The target was a RusA family crossover junction endodeoxyribonuclease from Eubacteriales.

Target sequence: MTIHFTVPGPPFGKQRPQHTKYGHDYTPKETRAYEEFAQKCFFAAAGSSFIPLQGALRIKIFAGYPIPKSISKKRRAAMLAGTELPTKKPDWDNIGKIICDALNGVAYKDDAQISDSTMRKRYIDGPGLVEVWISNL

Starting nanobody, numbered sequentially along the chain: QVQLQESGGGLVQPGGSLRLSCAASGSINEYSVVGWYRQAPGKQREPVAISESATDMAYAEPVKGRFTISRDNAQNKVYLQMNSLKPEDTAVYYCWLFNTVKLKESWGQGTQVTVSS

Backbone model:
Amino acid sequence: MTIHFTVPGPPFGKQRPQHTKYGHDYTPKETRAYEEFAQKCFFAAAGSSFIPLQGALRIKIFAGYPIPKSISKKRRAAMLAGTELPTKKPDWDNIGKIICDALNGVAYKDDAQISDSTMRKRYIDGPGLVEVWISNL
Amino acid sequence: QVQLQESGGGLVQPGGSLRLSCAASGSINEYSVVGWYRQAPGKQREPVAISESATDMAYAEPVKGRFTISRDNAQNKVYLQMNSLKPEDTAVYYCWLFNTVKLKESWGQGTQVTVSS
């Protein structure tokens, strides 16, 4: 079984916990908001009664970056064709981390179950998106 | 962040229709995602419809083909057209907005929909 869902909007990466000068750590509100949004997108696709997957899992993530508005037509065409690839933040590992953390206890009990993963970063036409596929191995 | 108020709920017989309206206190242009959720007694709040643009819409399986989400940015409203209503659709319905850039959400107050003969 493969579950596929889309998280609309620009890719977002797991932020490090913030360290205040008063010694406290906290998770930034943007990280929490994105994780909750990703969960909402998951439930819209999988159903609110979804039973977390058991066993070893594969995850595939496609991160679609918006093409910048102020670039040449030549660069825009290269980005659409996939010959110019994103080399900017958010980093691939932080994108993977926030998606996997959002799905803990939801699509699966623990992301330790993920034994196979792939990540692609590409420019796309439009405001950006992250597509996610989860399957049993 | 805008404040949201739903209207258009009520009691309806099975097979009937209702149109829910969600009025925002200000502009909704910055919210790229709109949605409707519902919560039946003793159940968790669940997604009903989520729309990412005028052409991209996701519906929960039980409501596909019966419900239609739409928005009117000029009037700052979101709608849910509910056709062929079933007793299982009985719930409090909430509208919801999400800004995918600022990562901010707003929830409505809820409106009761009861489908009973």

All structures and effects here were computed, with each outcome decided by a predicted interface rather than an assay.

## Design 1: Phe98 and Thr100

Once Phe98Met and Thr100Asn were adopted, the binder was predicted to bind far more loosely. Both CDR3 residues had rested against target Phe37, with Thr100 also meeting Pro8 and Gly9. The variant could not be placed reliably, perhaps because this nonpolar patch suited an aromatic ring and threonine's methyl group better.

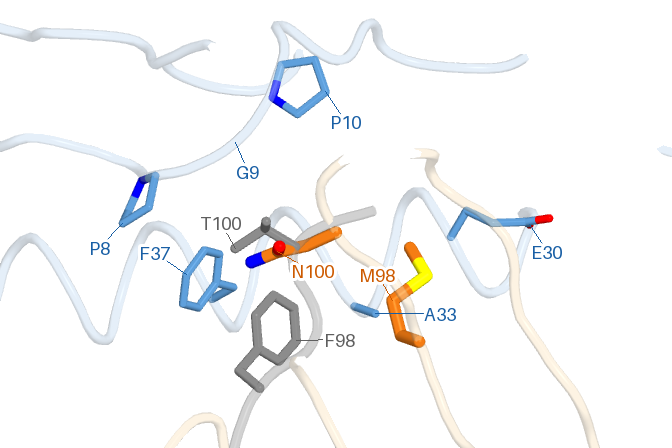
Thr100Asn and Phe98Met near target Pro8, Gly9 and Phe37, with old side chains gray, new ones orange and target residues blue. Each close-up shows one of several predicted models, with close polar atoms joined by dashes; the discussion ignores those that don't recur across predictions.

## Design 2: Thr55 and Ala58

With Thr55Asp and Ala58Asn in place, predicted binding was much stronger than for the parent sequence. In CDR2, Asn58 reached target Ala44, which alanine had not, while position 55 made no steady contact before or after. The longer side chain may have helped, though it was not tested alone, and binder Val101 lost its contact with target Pro10. Both substitutions were carried forward.

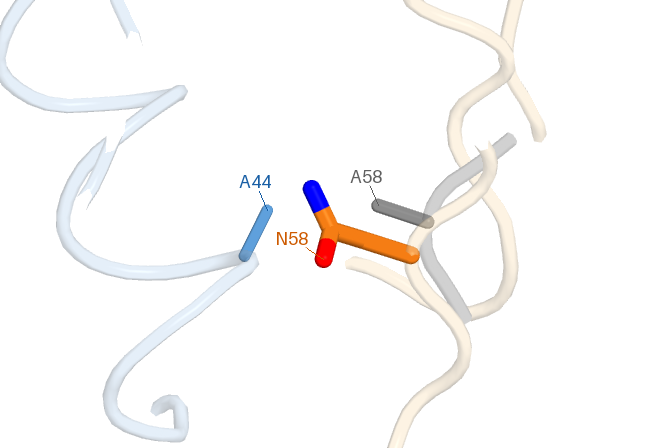
Ala58Asn beside target Ala44.

## Design 3: Glu52 and Val101

Carrying Glu52Leu and Val101Ile, the binder was improved in modelled binding. Leu52 kept the CDR2 contact with target Pro8, replacing a carboxylate with a hydrocarbon better matched to proline's ring. In CDR3, the slightly larger Ile101 recovered the contact with target Pro10. Either could have contributed, and both joined the parent sequence.

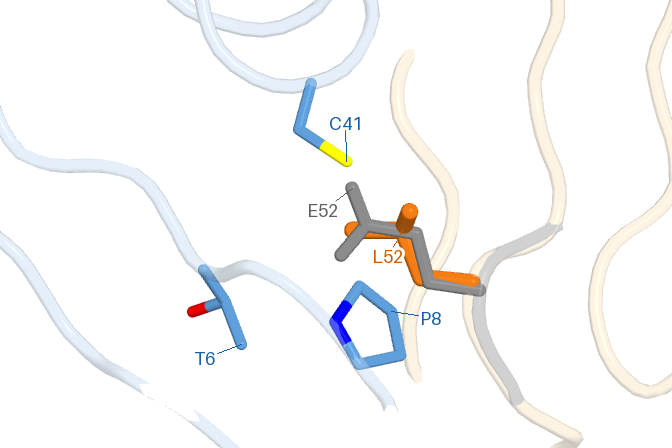
Glu52Leu near target Thr6, Pro8 and Cys41.

## Design 4: Ala54 and Lys104

Assessed with Ala54Glu and Lys104Thr, the binder was predicted to perform like the parent sequence. CDR2 position 54 stayed clear of the target. In CDR3, Thr104 removed a like-charge approach to target Lys29 but formed no steady contact, suggesting that this repulsion had cost little. The pair was not kept.

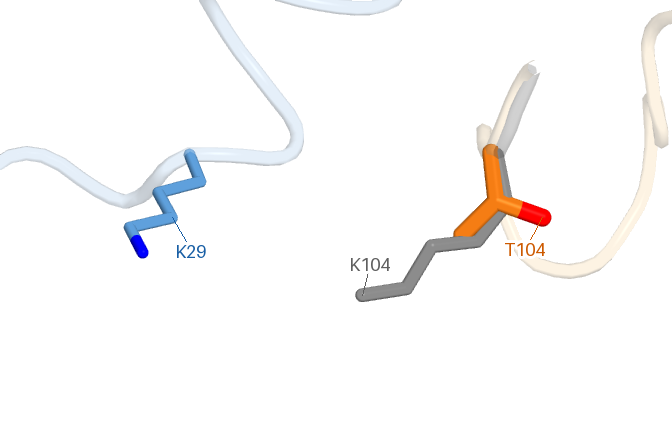
Lys104Thr near target Lys29.

## Design 5: Thr100 and Leu103

On this prediction, Thr100Ser and Leu103Trp would make binding far weaker. In the parent sequence, CDR3 Leu103 lay against target Phe12, Glu30 and Tyr34. Tryptophan may have crowded that site, while serine lacked threonine's methyl group beside target Pro8, Gly9 and Phe37. No dependable arrangement emerged to distinguish these explanations.

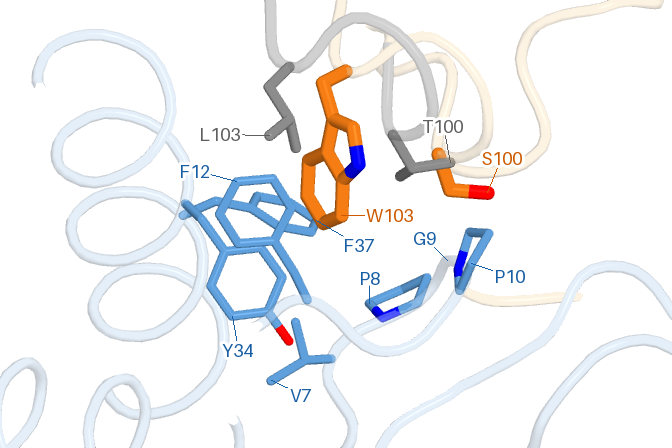
Leu103Trp and Thr100Ser near target Pro8, Gly9, Phe12, Tyr34 and Phe37.

## Design 6: Phe98, Leu103 and Glu105

Once Phe98Met, Leu103Ile and Glu105Ile were introduced, the binder was expected to hold the target much more loosely. Glu105 in CDR3 had formed a salt bridge with target Lys40, which isoleucine could not make, although it had also sat near the like-charged Glu36. The binder's ring against target Phe37 was removed too. The complex was too uncertain to apportion the loss.

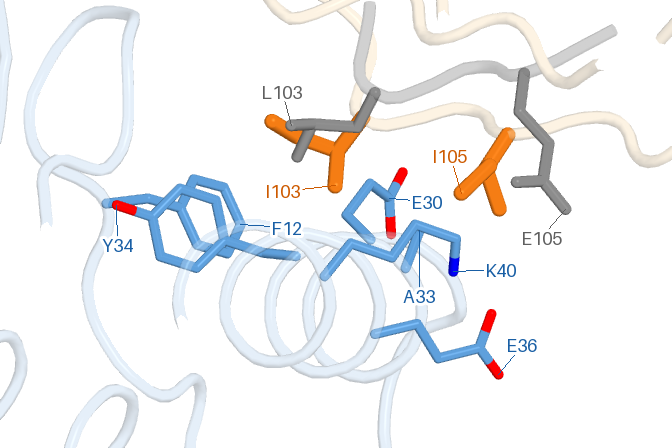
Leu103Ile and Glu105Ile near target Phe12, Glu30, Tyr34, Glu36 and Lys40.

## Design 7: Ile50 and Leu52

With Ile50Met and Leu52Tyr in CDR2, computed binding was weaker than for the parent sequence. Met50 retained isoleucine's contact with target Ala44 and added Lys40, while Tyr52 still met Pro8. The binder shifted, however, so the longer side chains may have been accommodated at the expense of the overall fit.

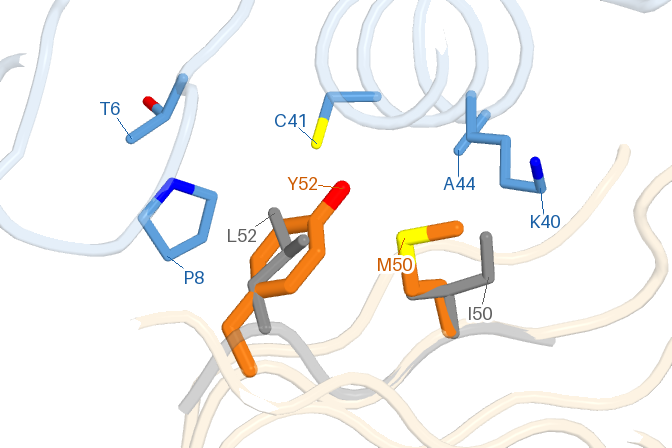
Leu52Tyr and Ile50Met near target Pro8, Lys40 and Ala44.

## Design 8: Asn58 and Leu103

Carrying Asn58Asp and Leu103Thr, the binder was severely impaired in predicted binding and had no well-defined position on the target. Aspartate put a charge where asparagine had met nonpolar target Ala44, and threonine offered less hydrocarbon to target Phe12 and Tyr34. Either mismatch could have mattered.

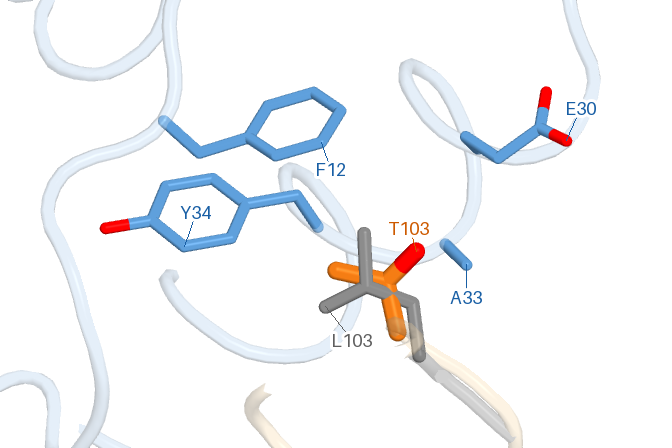
Leu103Thr near target Phe12, Glu30, Ala33 and Tyr34.

## Design 9: Phe98, Ile101 and Leu103

Assessed with Phe98Leu, Ile101Leu and Leu103Asp, the binder fell far short of the parent sequence in the prediction. These substitutions altered the CDR3 side chains facing target Phe37, Pro10 and Phe12, respectively. Asp103 would also have brought a negative charge near target Glu30, but that repulsion remained an inference because the variant could not be docked convincingly.

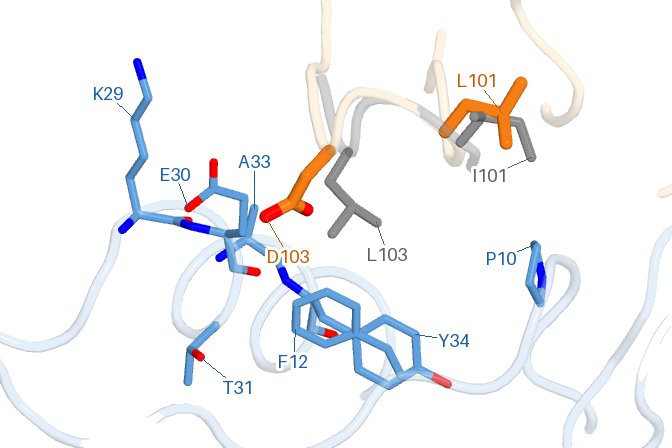
Leu103Asp and Ile101Leu, laid onto the earlier design's pose, near target Pro10, Phe12, Glu30 and Tyr34.

## Design 10: Leu52 and Asn58

On this prediction, Leu52Asn and Asn58Gly would weaken binding. Asn52 still met target Pro8, now with a polar side chain, and Gly58 only grazed target Ala44. Binder Met57 gained contacts with target Pro8 and Cys41, but these apparently did not make up for the changes on either side.

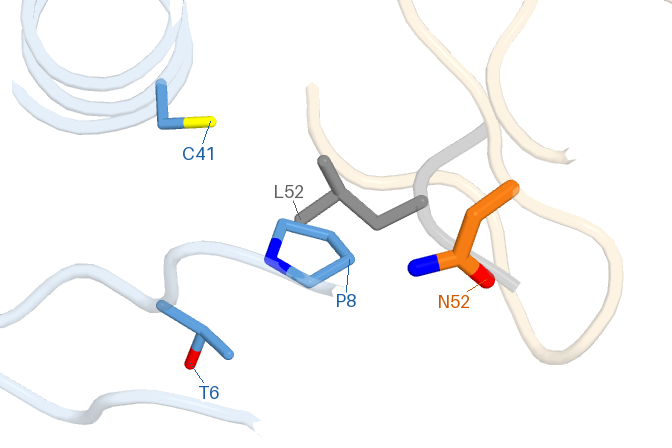
Leu52Asn near target Thr6, Pro8 and Cys41.

## Design 11: Leu52, Trp96 and Thr100

Once Leu52Arg, Trp96Asp and Thr100Phe were adopted, modelled binding became far looser, and the binder's placement was unresolved. Trp96 in CDR3 had lain against target Phe37 and Lys40, a broad surface that aspartate could not cover. Arg52 brought charge to the target Pro8 site, and Phe100 may have been too bulky beside target Gly9.

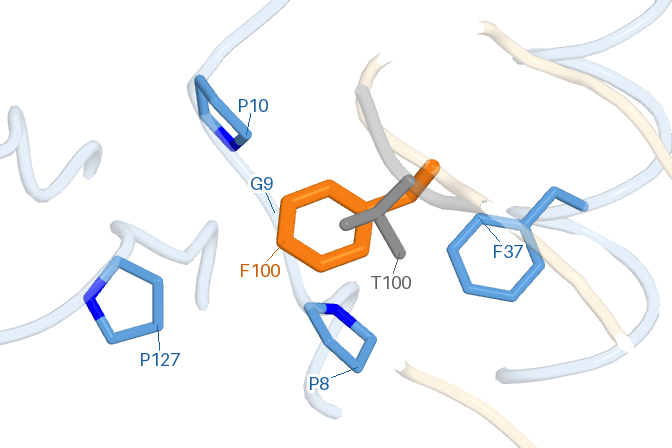
Thr100Phe, laid onto the earlier design's pose, near target Pro8, Gly9 and Phe37.

## Design 12: Thr100 and Lys104

With Thr100Ala and Lys104Gly in place, predicted binding was much weaker than for the parent sequence. Ala100 still touched target Phe37 but no longer lay against Pro8 and Gly9, a plausible source of the loss. Gly104 removed the like-charge approach to target Lys29, but may also have made CDR3 more flexible.

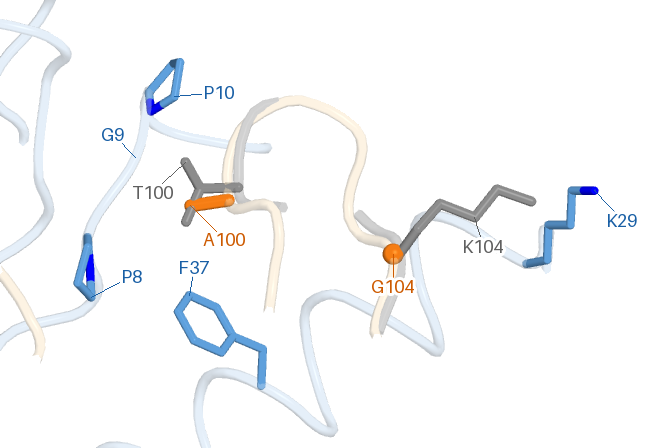
Thr100Ala and Lys104Gly near target Pro8, Gly9, Lys29 and Phe37.

## Design 13: Asp56, Asn99 and Lys104

Carrying Asp56Lys, Asn99Asp and Lys104Thr, the binder was improved in computed binding. In CDR2, Lys56 brushed target Leu129 and Glu131, which aspartate had not, possibly adding charge attraction. CDR3 position 99 remained without steady contact, and Thr104 again relieved the approach to target Lys29.

Elsewhere, binder Glu30 and Tyr31 in CDR1 settled against target Pro127. Framework Glu46 lost its hydrogen bond to target Ser48, and binder Leu103 lost contact with target Tyr34. No single substitution could be credited, and all three were carried forward.

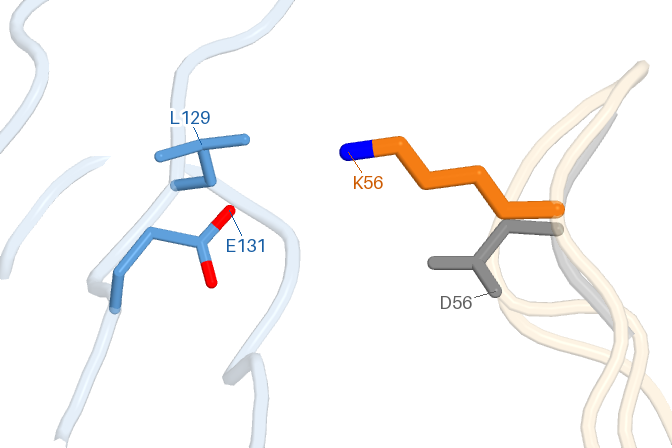
Asp56Lys near target Leu129 and Glu131.

## Design 14: Tyr31, Leu52 and Leu103

Assessed with Tyr31Asp, Leu52Asp and Leu103Ile, the binder was predicted to underperform the parent sequence by a wide margin. Asp31 scarcely reached target Pro127, and Asp52 set a charge against target Pro8, both probably poor replacements beside a proline ring. Ile103 added target Ala33 and Tyr34 to its contacts, and binder Phe98 also reached Ala33. However, binder Asn58 left target Ala44, and binder Glu105 approached the like-charged target Glu36.

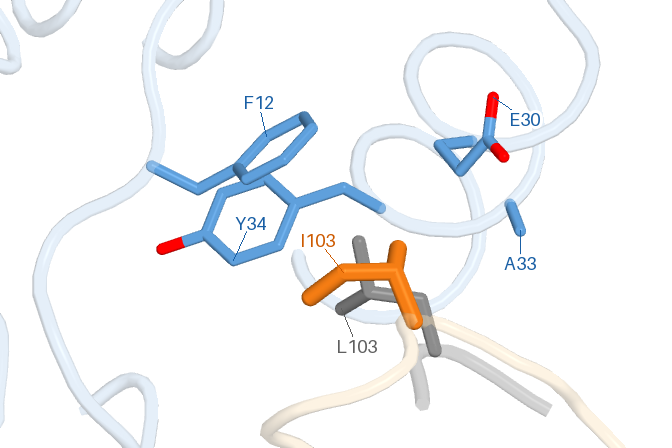
Leu103Ile near target Phe12, Glu30, Ala33 and Tyr34.

## Design 15: Phe98 and Leu103

On this prediction, Phe98Val and Leu103Asn would make binding weaker. Val98 kept the contact with target Phe37 using a smaller side chain, while Asn103 only skimmed target Phe12, Glu30, Ala33 and Tyr34. Reduced nonpolar surface could explain the loss, but the contacts did not show why it was milder than in other designs altering these positions.

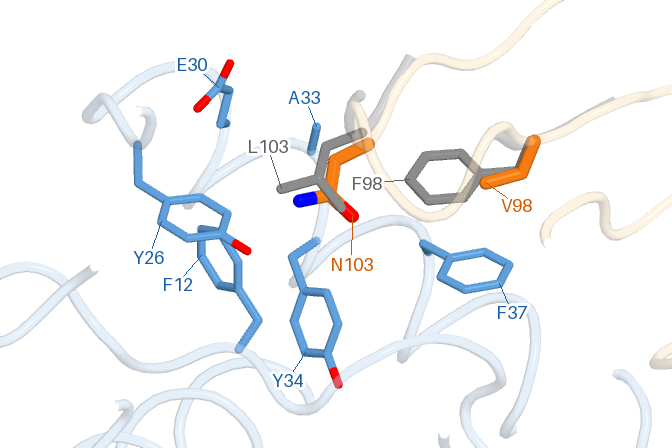
Leu103Asn and Phe98Val near target Phe12, Glu30, Tyr34 and Phe37.

## Design 16: Val33 and Trp96

Once Val33Arg and Trp96Tyr were introduced, the binder was expected to bind far more loosely, and no trustworthy complex was obtained. Val33 in CDR1 had touched target Pro8 and Phe37, where a long, charged arginine probably fitted badly. Tyrosine also offered a smaller ring than tryptophan to target Phe37 and Lys40.

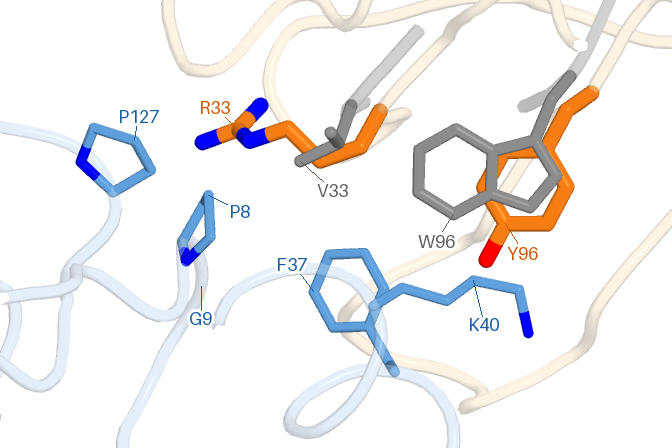
Val33Arg and Trp96Tyr near target Pro8, Phe37 and Lys40.

## What the predictions favored

Design 13 was the best overall, with a confidently modelled interface and far stronger predicted binding than the starting nanobody. It carried Glu52Leu, Thr55Asp, Asp56Lys, Ala58Asn, Asn99Asp, Val101Ile and Lys104Thr.

Final sequence: QVQLQESGGGLVQPGGSLRLSCAASGSINEYSVVGWYRQAPGKQREPVAISLSADKMNYAEPVKGRFTISRDNAQNKVYLQMNSLKPEDTAVYYCWLFDTIKLTESWGQGTQVTVSS

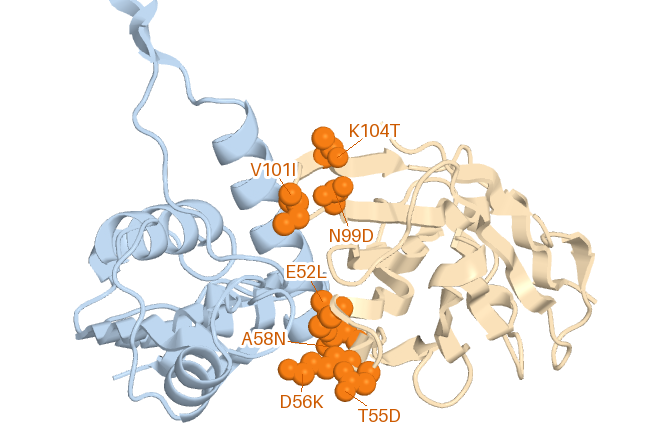
The final complex, with the target pale blue, the binder pale orange and side chains that differ from the start as orange spheres.

The predictions favored a largely nonpolar surface around target Pro8 and Phe37: compact binder Val33 and Thr100 touching both, Leu52 against Pro8, and aromatic Trp96 and Phe98 against Phe37. Alongside these, aliphatic binder Ile101 met target Pro10, and Leu103 met target Phe12 and Glu30. Target Lys40 took a salt bridge from binder Glu105 and lay against Trp96 and framework Trp107. The favored edge contacts were neutral binder Asn58 at target Ala44, and binder Glu30 and Tyr31 at target Pro127.

Every design replacing binder Trp96, Phe98, Thr100 or Leu103 lost predicted binding, although substitutions always came in groups, leaving individual contributions uncertain. The predictions argued against placing charge on the central nonpolar patch, enlarging or trimming Thr100, and exchanging Leu52 for a polar or bulkier residue. They favored preserving that core and refining the contacts around it.